# A nanobody against a helical surface of a MAP3K7-like kinase

The surface this nanobody covers is mostly helical, a patch of leucine, isoleucine and tyrosine side chains interspersed with lysine and threonine. It belongs to mitogen-activated protein kinase kinase kinase 7-like isoform X3, from the nasuta subgroup of fruit flies, and the sequence used may be just one domain of the protein. Nothing here has been measured: structures and outcomes alike are computed predictions.

Target sequence: MLFEFADCGSLYSFLHESNIKITLDGKLNWMSQIAKGMEYLHDQKKVHRDLKSKNLLLCNNYRTVKICDFGTIKELTTVNTEEIGTYIYMAPEICNEGGRYTERCDVFSFGIVFWEVMSGKKPFYDSQPMAPIALQKKISDEGKRPNIDDIDKLKKFEYLYYTKLLIQKCWDNEPLNRPTMKILATILGIHDINFINYPNLLFEIDRLRNICKEDFKFPN

Starting nanobody: EVQLVESGGGVVQPGGSLRLSCAASGSMSSFIAMYWYRQAAGIERELIATIIIDDWKLYVDSVKGRFTISRDNSENTMYLQMNSLRAEDTGLYYCAAHEKRGSRVLAYWGQGTLVTVSS

The two are predicted to dock like this:
């Protein structure tokens, strides 16, 4: 089959180029699917090398996230300045002399995507105008990261503080401090499946679902 | 069916140590996550330590470096080692867990154990 007309565009286009809103539960479900897909890839001893919101496709009325462009890495060059968004997902150790791409580099990229989904903002939107090379050096050499407080608009979410810690662990400067994709898929899978025996969490999730249900039709 | 029972709480001086235990009434081998929560008077229950699958651990800043979560599947018990205790650590400490059974995830809670840090 040469066509896929049910495609809902990229995650990037949804977040930054559309007016469609998604519930908190929907955001967590997307992140769970991405984590499970990345876990599968890492279990096969493969790395993605270019995980970013533009390589995540939404299908099945926004219910399904597909990970695209496997196994390819593009070098950042000074000539390709129009690709400013590509290297903002890159782990700092890739830019270092002798750096090797590992599964922990994909976890760093996952952390940036996680922040992007939760905030609804472009990573480093507040750093323009800055030359792409200068921004990349701040990320790799000075520890610059997206502003974690941009997700504070979710402040009624009981696990907001824990989610901020998890995102920050994903983009830790030290690769071995980052969680594996198995750990991320486990954590996000709990959120996705079962709140039944946690009354405080169930109350907050039900309240948020009711608000979002009235505002938008959420694809199941 | 699985029950979690905390123990090891008590009264301790500031700077002291306590070790809390969370004993499961059955096998913990299918537990995918275990947690410690604490609740001070008049405050919402807060998650303070997490252990996922084997031994990946996450702590909130207020306890990092002082508290250590661990689990021993052969004893069906999770632990919280609490060192350098402070007055603000006073509260009711709960253990919790998630168990994966096929496609279902079940949650369990303990009854809590009281820790009092008093000068």
């Amino acid at each position: 089959m040469l066509f896929e007309f049910a495609d809902c565009g990229s995650l990037y286009s949804f977040l930054h180029e559309s007016n469609i809103k998604i519930t908190l539960d929907g955001k967590l479900n997307w992140m769970s699917q991405i984590a499970k897909g990345m876990e599968y890839l890492h279990d096969q001893k493969k790395v993605h090398r270019d995980l970013k919101s533009k390589n995540l496709l939404l299908c099945n009325n926004y219910r399904t996230v597909k990970i695209c462009d496997f196994g390819t890495i593009k070098e950042l060059t000074t000539v390709n300045t129009e690709e400013i968004g590509t290297y903002i997902y890159m782990a700092p150790e890739i830019c270092n002399e002798g750096g090797r791409y590992t599964e922990r580099c994909d976890v760093f990229s996952f952390g940036i995507v996680f922040w992007e989904v939760m905030s609804g903002k472009k990573p480093f939107y507040d750093s323009q105008p800055m030359a792409p090379i200068a921004l990349q050096k701040k990320i790799s050499d000075e520890g610059k990261r997206p502003n974690i407080d941009d997700i504070d608009k979710l402040k009624k979410f009981e696990y907001l503080y824990y989610t901020k810690l998890l995102i920050q662990k994903c983009w830790d400067n030290e690769p071995l401090n980052r969680p594996t994709m198995k750990i991320l898929a486990t954590i996000l899978g709990i959120h996705d499946i079962n709140f039944i025996n946690y009354p405080n969490l169930l109350f907050e999730i039900d309240r948020l679902r009711n608000i979002c249900k009235e505002d938008f039709k959420f694809p199941n | 069916e699985v029950q979690l029972v905390e123990s090891g709480g008590g009264v301790v001086q500031p700077g002291g140590s306590l070790r809390l235990s969370c004993a499961a009434s059955g096998s913990m081998s299918s537990f995918i996550a275990m947690y410690w929560y604490r609740q001070a008077a008049g405050i919402e229950r807060e998650l303070i330590a997490t252990i996922i699958i084997d031994d990946w651990k996450l702590y909130v800043d207020s306890v990092k470096g002082r508290f250590t979560i661990s689990r021993d599947n052969s004893e069906n018990t999770m632990y919280l080692q609490m060192n350098s205790l402070r007055a603000e650590d006073t509260g009711l400490y709960y253990c919790a867990a998630h168990e994966k059974r096929g496609s279902r995830v079940l949650a369990y809670w303990g009854q809590g154990t009281l820790v009092t840090v008093s000068s």

Residues are numbered sequentially along each chain, not by an antibody scheme. At the start, the binder's second complementarity-determining region (CDR2) lays I52, I53, W56 and L58 across two helical stretches of the target, around Y161 to K169 and K182 to I190. Each step alters the working design, meaning the best design up to that point.

## Step 1: L58F

Binder L58, in CDR2, rests against target Y162, L165 and K169. Given L58F, the variant is expected to fall far short of the working design in binding the target. It has no reliable predicted placement, so its contacts are unknown. A rigid ring may simply be too bulky for the space that leucine fills. L58 stays.

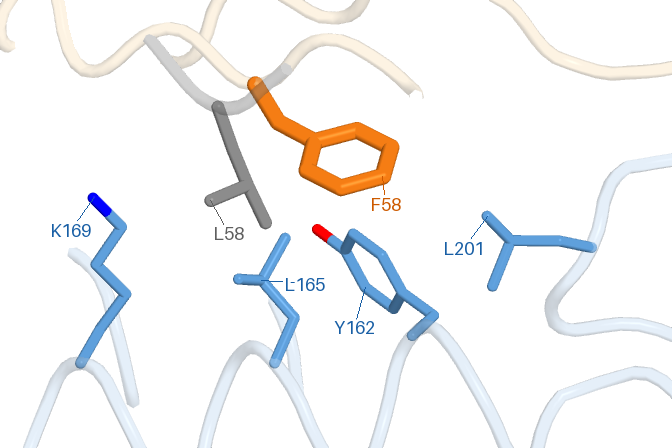
The L58F change, with the old side chain in gray, the new one in orange, and target Y162, L165, K169 and L201 in blue. Dashes in these pictures mark polar contacts in a single prediction; the description keeps to bonds found in a majority of the models.

## Step 2: I52V

Binder I52, also in CDR2, touches target I183, T186 and I187. The I52V variant is predicted to bind the target better. Valine, one carbon smaller, keeps only the contact with I187. Lost contacts do not explain a gain, though a smaller side chain might let the surrounding loop settle more comfortably. I52V joins the working design.

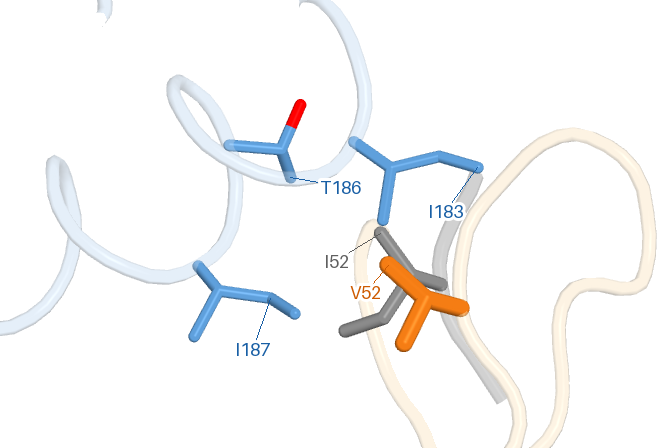
The I52V change beside target I183, T186 and I187.

## Step 3: I53S

The neighboring binder residue, I53, now lies against target K182, I183 and T186. As long as I53S is included, the binder is expected to underperform the working design by a wide margin. No trustworthy arrangement of the complex emerges. Serine is probably too small and polar to cover I183 and the hydrocarbon parts of K182 and T186. The change is dropped.

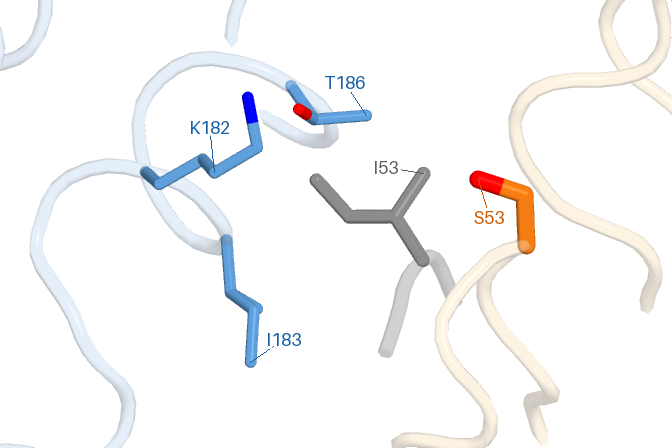
The I53S change beside target K182, I183 and T186.

## Step 4: D54Q

Binder D54, in CDR2, only grazes target K182. Taken on its own, D54Q appears binding-neutral in the prediction. Glutamine makes no lasting contact with the target. Elsewhere, binder V52 picks up target T186, and binder K64 comes near the similarly charged target K169. Since the negative charge can go without evident cost, attraction to K182 probably contributes little. The working design keeps D54.

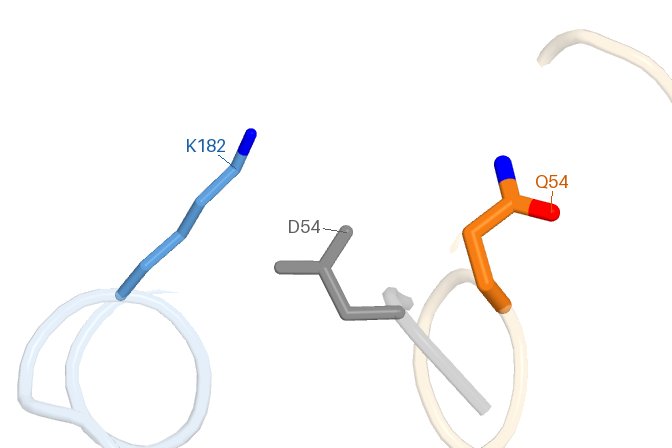
The D54Q change beside target K182.

## Step 5: I53N

This change puts an amide where binder I53 meets target K182, I183 and T186. Given I53N, predicted binding falls far below that of the working design. Asparagine still touches I183 and forms a hydrogen bond to T186, which binder V52 also reaches, but the contact with K182 is gone. Together with the serine result, this suggests that the site needs nonpolar bulk. A hydrogen bond may not repay the cost of taking an amide out of water. I53 stays.

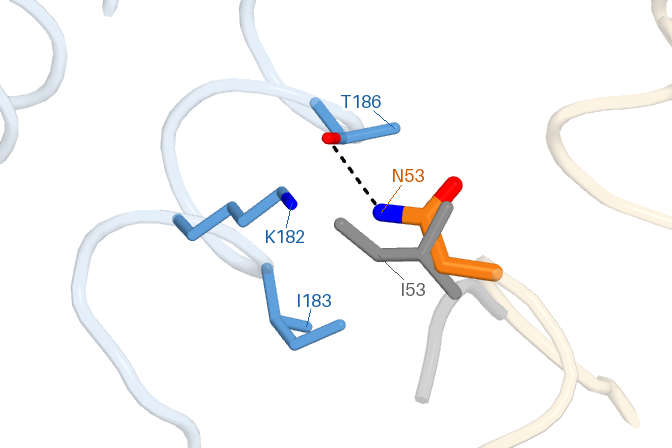
The I53N change with target K182, I183 and T186.

## Step 6: V52W/S103M

Binder V52 touches target I187, while binder S103, in CDR3, has no persistent partner on the target. The V52W/S103M variant is predicted to bind far worse, and it cannot be placed on the target with confidence. Crowding by tryptophan would fit the earlier preference for valine over isoleucine, but an effect of the methionine cannot be excluded. Neither change is kept.

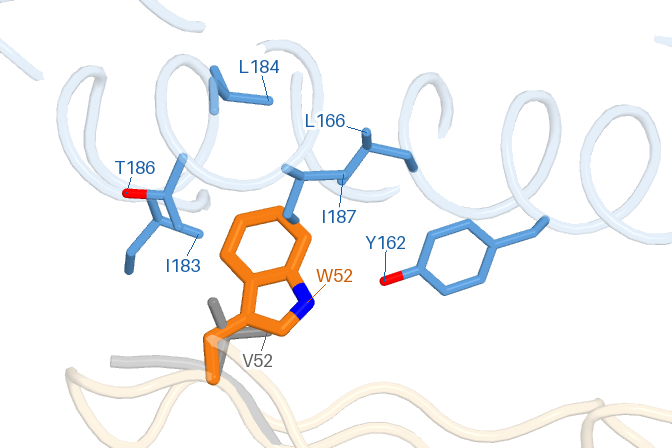
The V52W change, with the variant overlaid on the earlier design's pose, among target residues including I183, T186 and I187.

## Step 7: T50S/V105I

Binder T50, in CDR2, leans on target Y162, and binder V105, in CDR3, makes no consistent contact in the working design. With T50S/V105I included, the binder is expected to outbind the working design. S50 forms a hydrogen bond to Y162, I105 reaches target I193, and the nanobody shifts on the surface. Losing a methyl group may free the hydroxyl at position 50, while gaining one extends the nonpolar reach of position 105. This step cannot divide the credit, and both changes are carried forward.

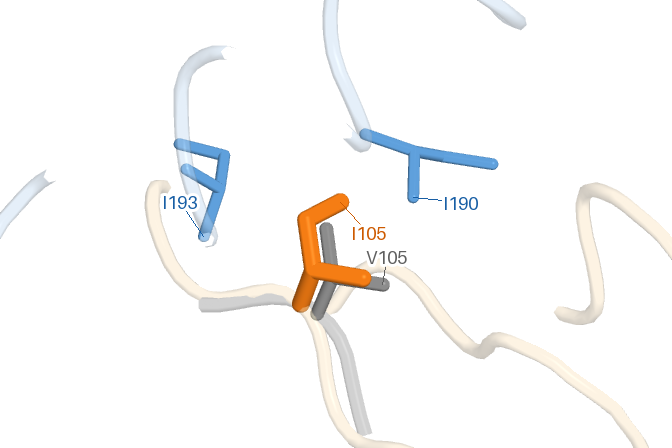
The V105I change beside target I190 and I193.

## Step 8: W56L

Binder W56, in CDR2, spans target L166, K169, P179 and I183. Taken on its own, W56L appears to disfavor predicted binding strongly, and the variant finds no convincing position on the target. The broad indole ring bridges both helical stretches, and leucine, although hydrophobic, is probably too small to do the same. W56 stays.

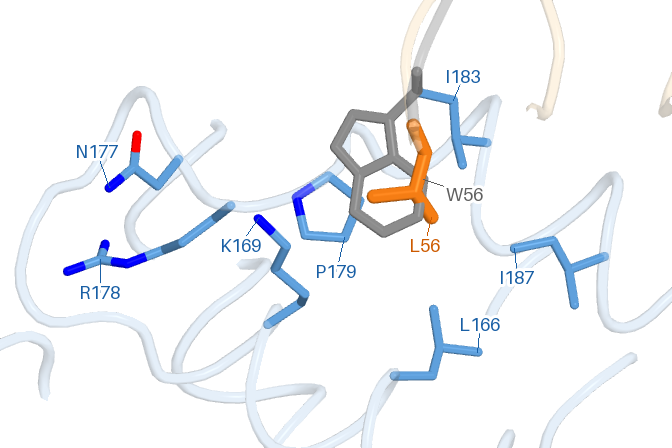
The W56L change among target residues including L166, K169, P179 and I183.

## Step 9: L58Y

Binder L58 still sits against target Y162, L165 and K169. Given L58Y, the variant is expected to bind far more weakly than the working design. Its placement is too uncertain for contacts to be read. The result echoes that of phenylalanine, pointing to the shared ring as the likely difficulty. Leucine is retained.

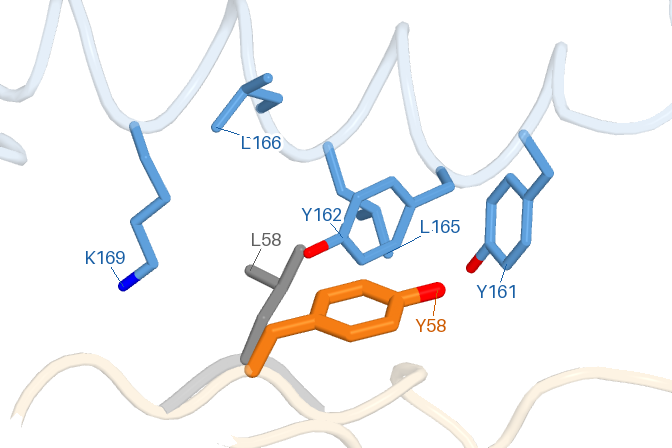
The L58Y change, with the variant overlaid on the earlier design's pose, near target Y161, Y162, L165, L166 and K169.

## Step 10: I105L

Binder I105, in CDR3, touches target I193, and leucine offers the same atoms with different branching. The I105L variant is predicted to bind the target far worse. Yet leucine touches both I190 and I193 of the target, and binder V52 gains target T186, so the contacts do not account for the loss. Branching next to the backbone, which valine and isoleucine share, may help CDR3 hold its shape. I105 stays.

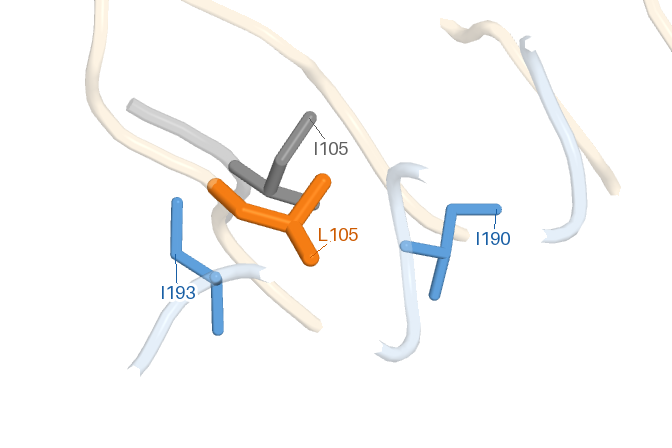
The I105L change beside target I190 and I193.

## Step 11: H98Y

Binder H98, in CDR3, lies against target I190. As long as it carries H98Y, the binder is predicted to outbind the working design. Tyrosine keeps the same partner, but the nanobody moves and new contacts appear elsewhere. Binder Y35, in CDR1, meets target I190 and forms a hydrogen bond to target H191, while Y37, in the binder's framework, forms one to target Y159. The benefit therefore seems indirect, with the larger ring favoring an orientation that engages these other tyrosines. H98Y enters the working design.

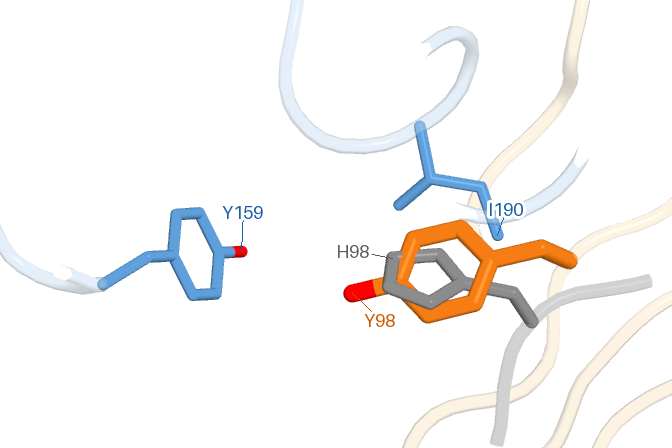
The H98Y change with target Y159 and I190.

## Step 12: L58F

In the shifted complex, binder L58 touches target L166 as well as Y162, L165 and K169. Taken on its own in this setting, L58F appears to disfavor predicted binding. Phenylalanine keeps Y162 and L165 but loses L166 and K169, and binder V60 parts from target L165. The penalty is milder than in step 1, yet the ring again seems to fit less well than leucine. L58 stays.

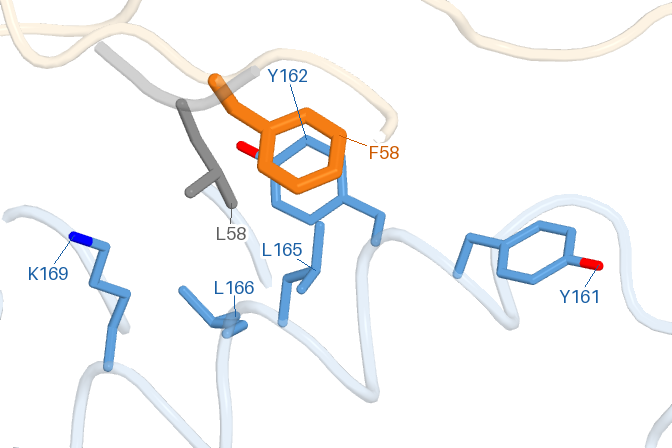
The L58F change with target Y161, Y162, L165, L166 and K169.

## Step 13: S50T/Y98N

Binder S50 touches target Y162 and shares a hydrogen bond with it, while binder Y98 rests on target I190. Given S50T/Y98N, the variant is expected to fall far short of the working design in binding. Both new residues keep those local contacts. However, binder Y35 loses target I190 and H191, and binder Y37 loses its hydrogen bond to target Y159. These are the interactions that arrived with H98Y, making the missing ring the likelier cause, although S50T may contribute. Both changes are dropped.

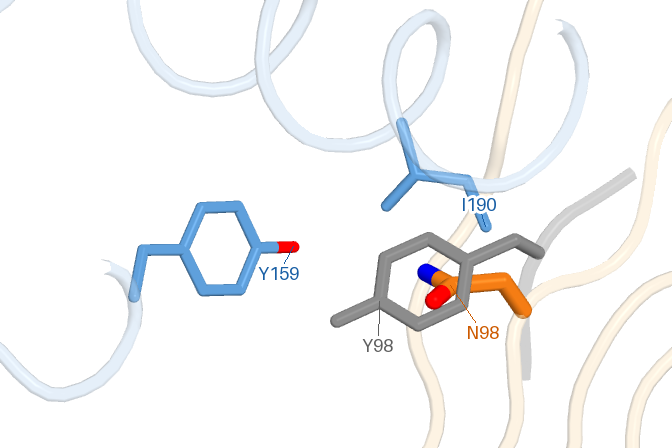
The Y98N change with target Y159 and I190.

## Step 14: S50T/I53L

Here the change at binder S50, partner of target Y162, is paired with one at binder I53, which covers target K182, I183 and T186. The S50T/I53L variant is predicted to bind worse. Threonine preserves the contact and hydrogen bond with Y162, but leucine no longer reaches T186, and binder W56 loses target K169. Leucine's shape may suit the helix less well, or threonine's methyl group may nudge the loop; the two effects cannot be separated. Neither change is kept.

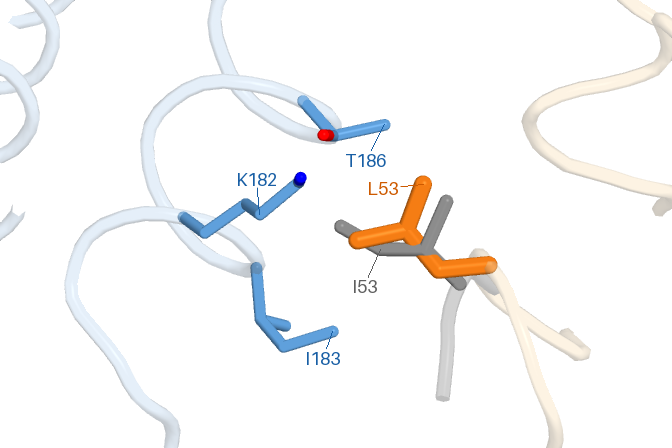
The I53L change beside target K182, I183 and T186.

## Step 15: W56N/Y98N

Binder W56 now touches target L166, K169, P179, I183 and I187, and binder Y98 touches target I190. With W56N/Y98N included, the binder is expected to underperform the working design severely. No dependable complex is predicted. Swapping both rings for small amides probably strips away much of the hydrophobic contact, in line with steps 8 and 13, though the share of each is unknown. The working design is unchanged.

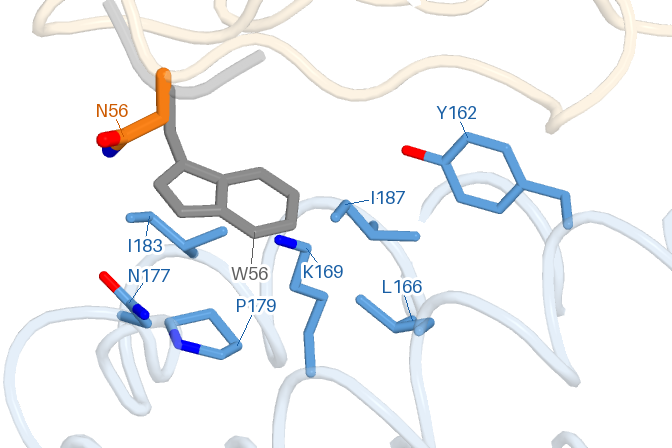
The W56N change, with the variant overlaid on the earlier design's pose, among target residues including L166, K169, P179, I183 and I187.

## The resulting design: T50S/I52V/H98Y/V105I

The best design overall carries T50S/I52V/H98Y/V105I. It is predicted to bind far better than the starting nanobody, and its interface is modelled with confidence.

Final sequence: EVQLVESGGGVVQPGGSLRLSCAASGSMSSFIAMYWYRQAAGIERELIASIVIDDWKLYVDSVKGRFTISRDNSENTMYLQMNSLRAEDTGLYYCAAYEKRGSRILAYWGQGTLVTVSS

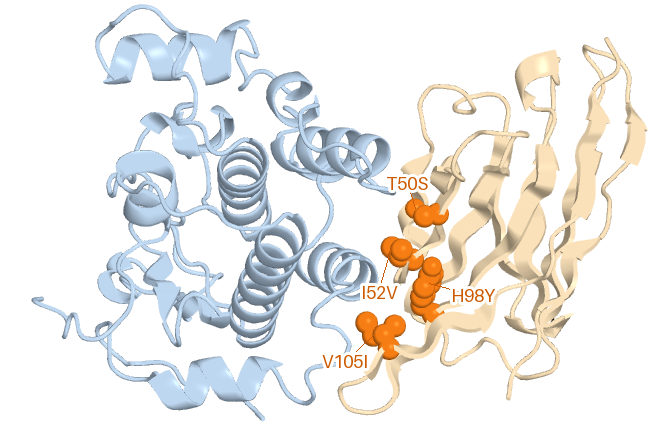
The whole final complex, with the target in pale blue, the binder in pale orange, and the side chains of T50S/I52V/H98Y/V105I as orange spheres.

## What this target wants from a binder

The predictions favor a closely fitted hydrophobic core in the binder's CDR2. It consists of a broad tryptophan at 56 between the helical stretches, leucine at 58 against target Y162 and L165, isoleucine at 53 over target K182, I183 and T186, and a compact valine at 52 beside target I187. In CDR3 they favor tyrosine at 98 on target I190, and isoleucine at 105, which ends up against target G189 and I190. Serine at binder position 50 offers a hydrogen bond to target Y162, though its benefit is never isolated.

Around this core, binder Y35, Y37 and D61 form modelled hydrogen bonds to target H191, Y159 and Y161, respectively, and binder R45 forms a salt bridge with target E158. None of these is tested by substitution. Binder position 54 accepts aspartate or glutamine about equally.

The predictions disfavor phenylalanine or tyrosine at binder position 58, small polar residues at 53, and leucine at 56 or 105. Tryptophan at 52, leucine at 53 and asparagine at 98 are also suspect, on the evidence of paired changes only. On this surface, predicted binding depends on the size and branching of a hydrophobic side chain, and added contacts alone do not ensure a gain.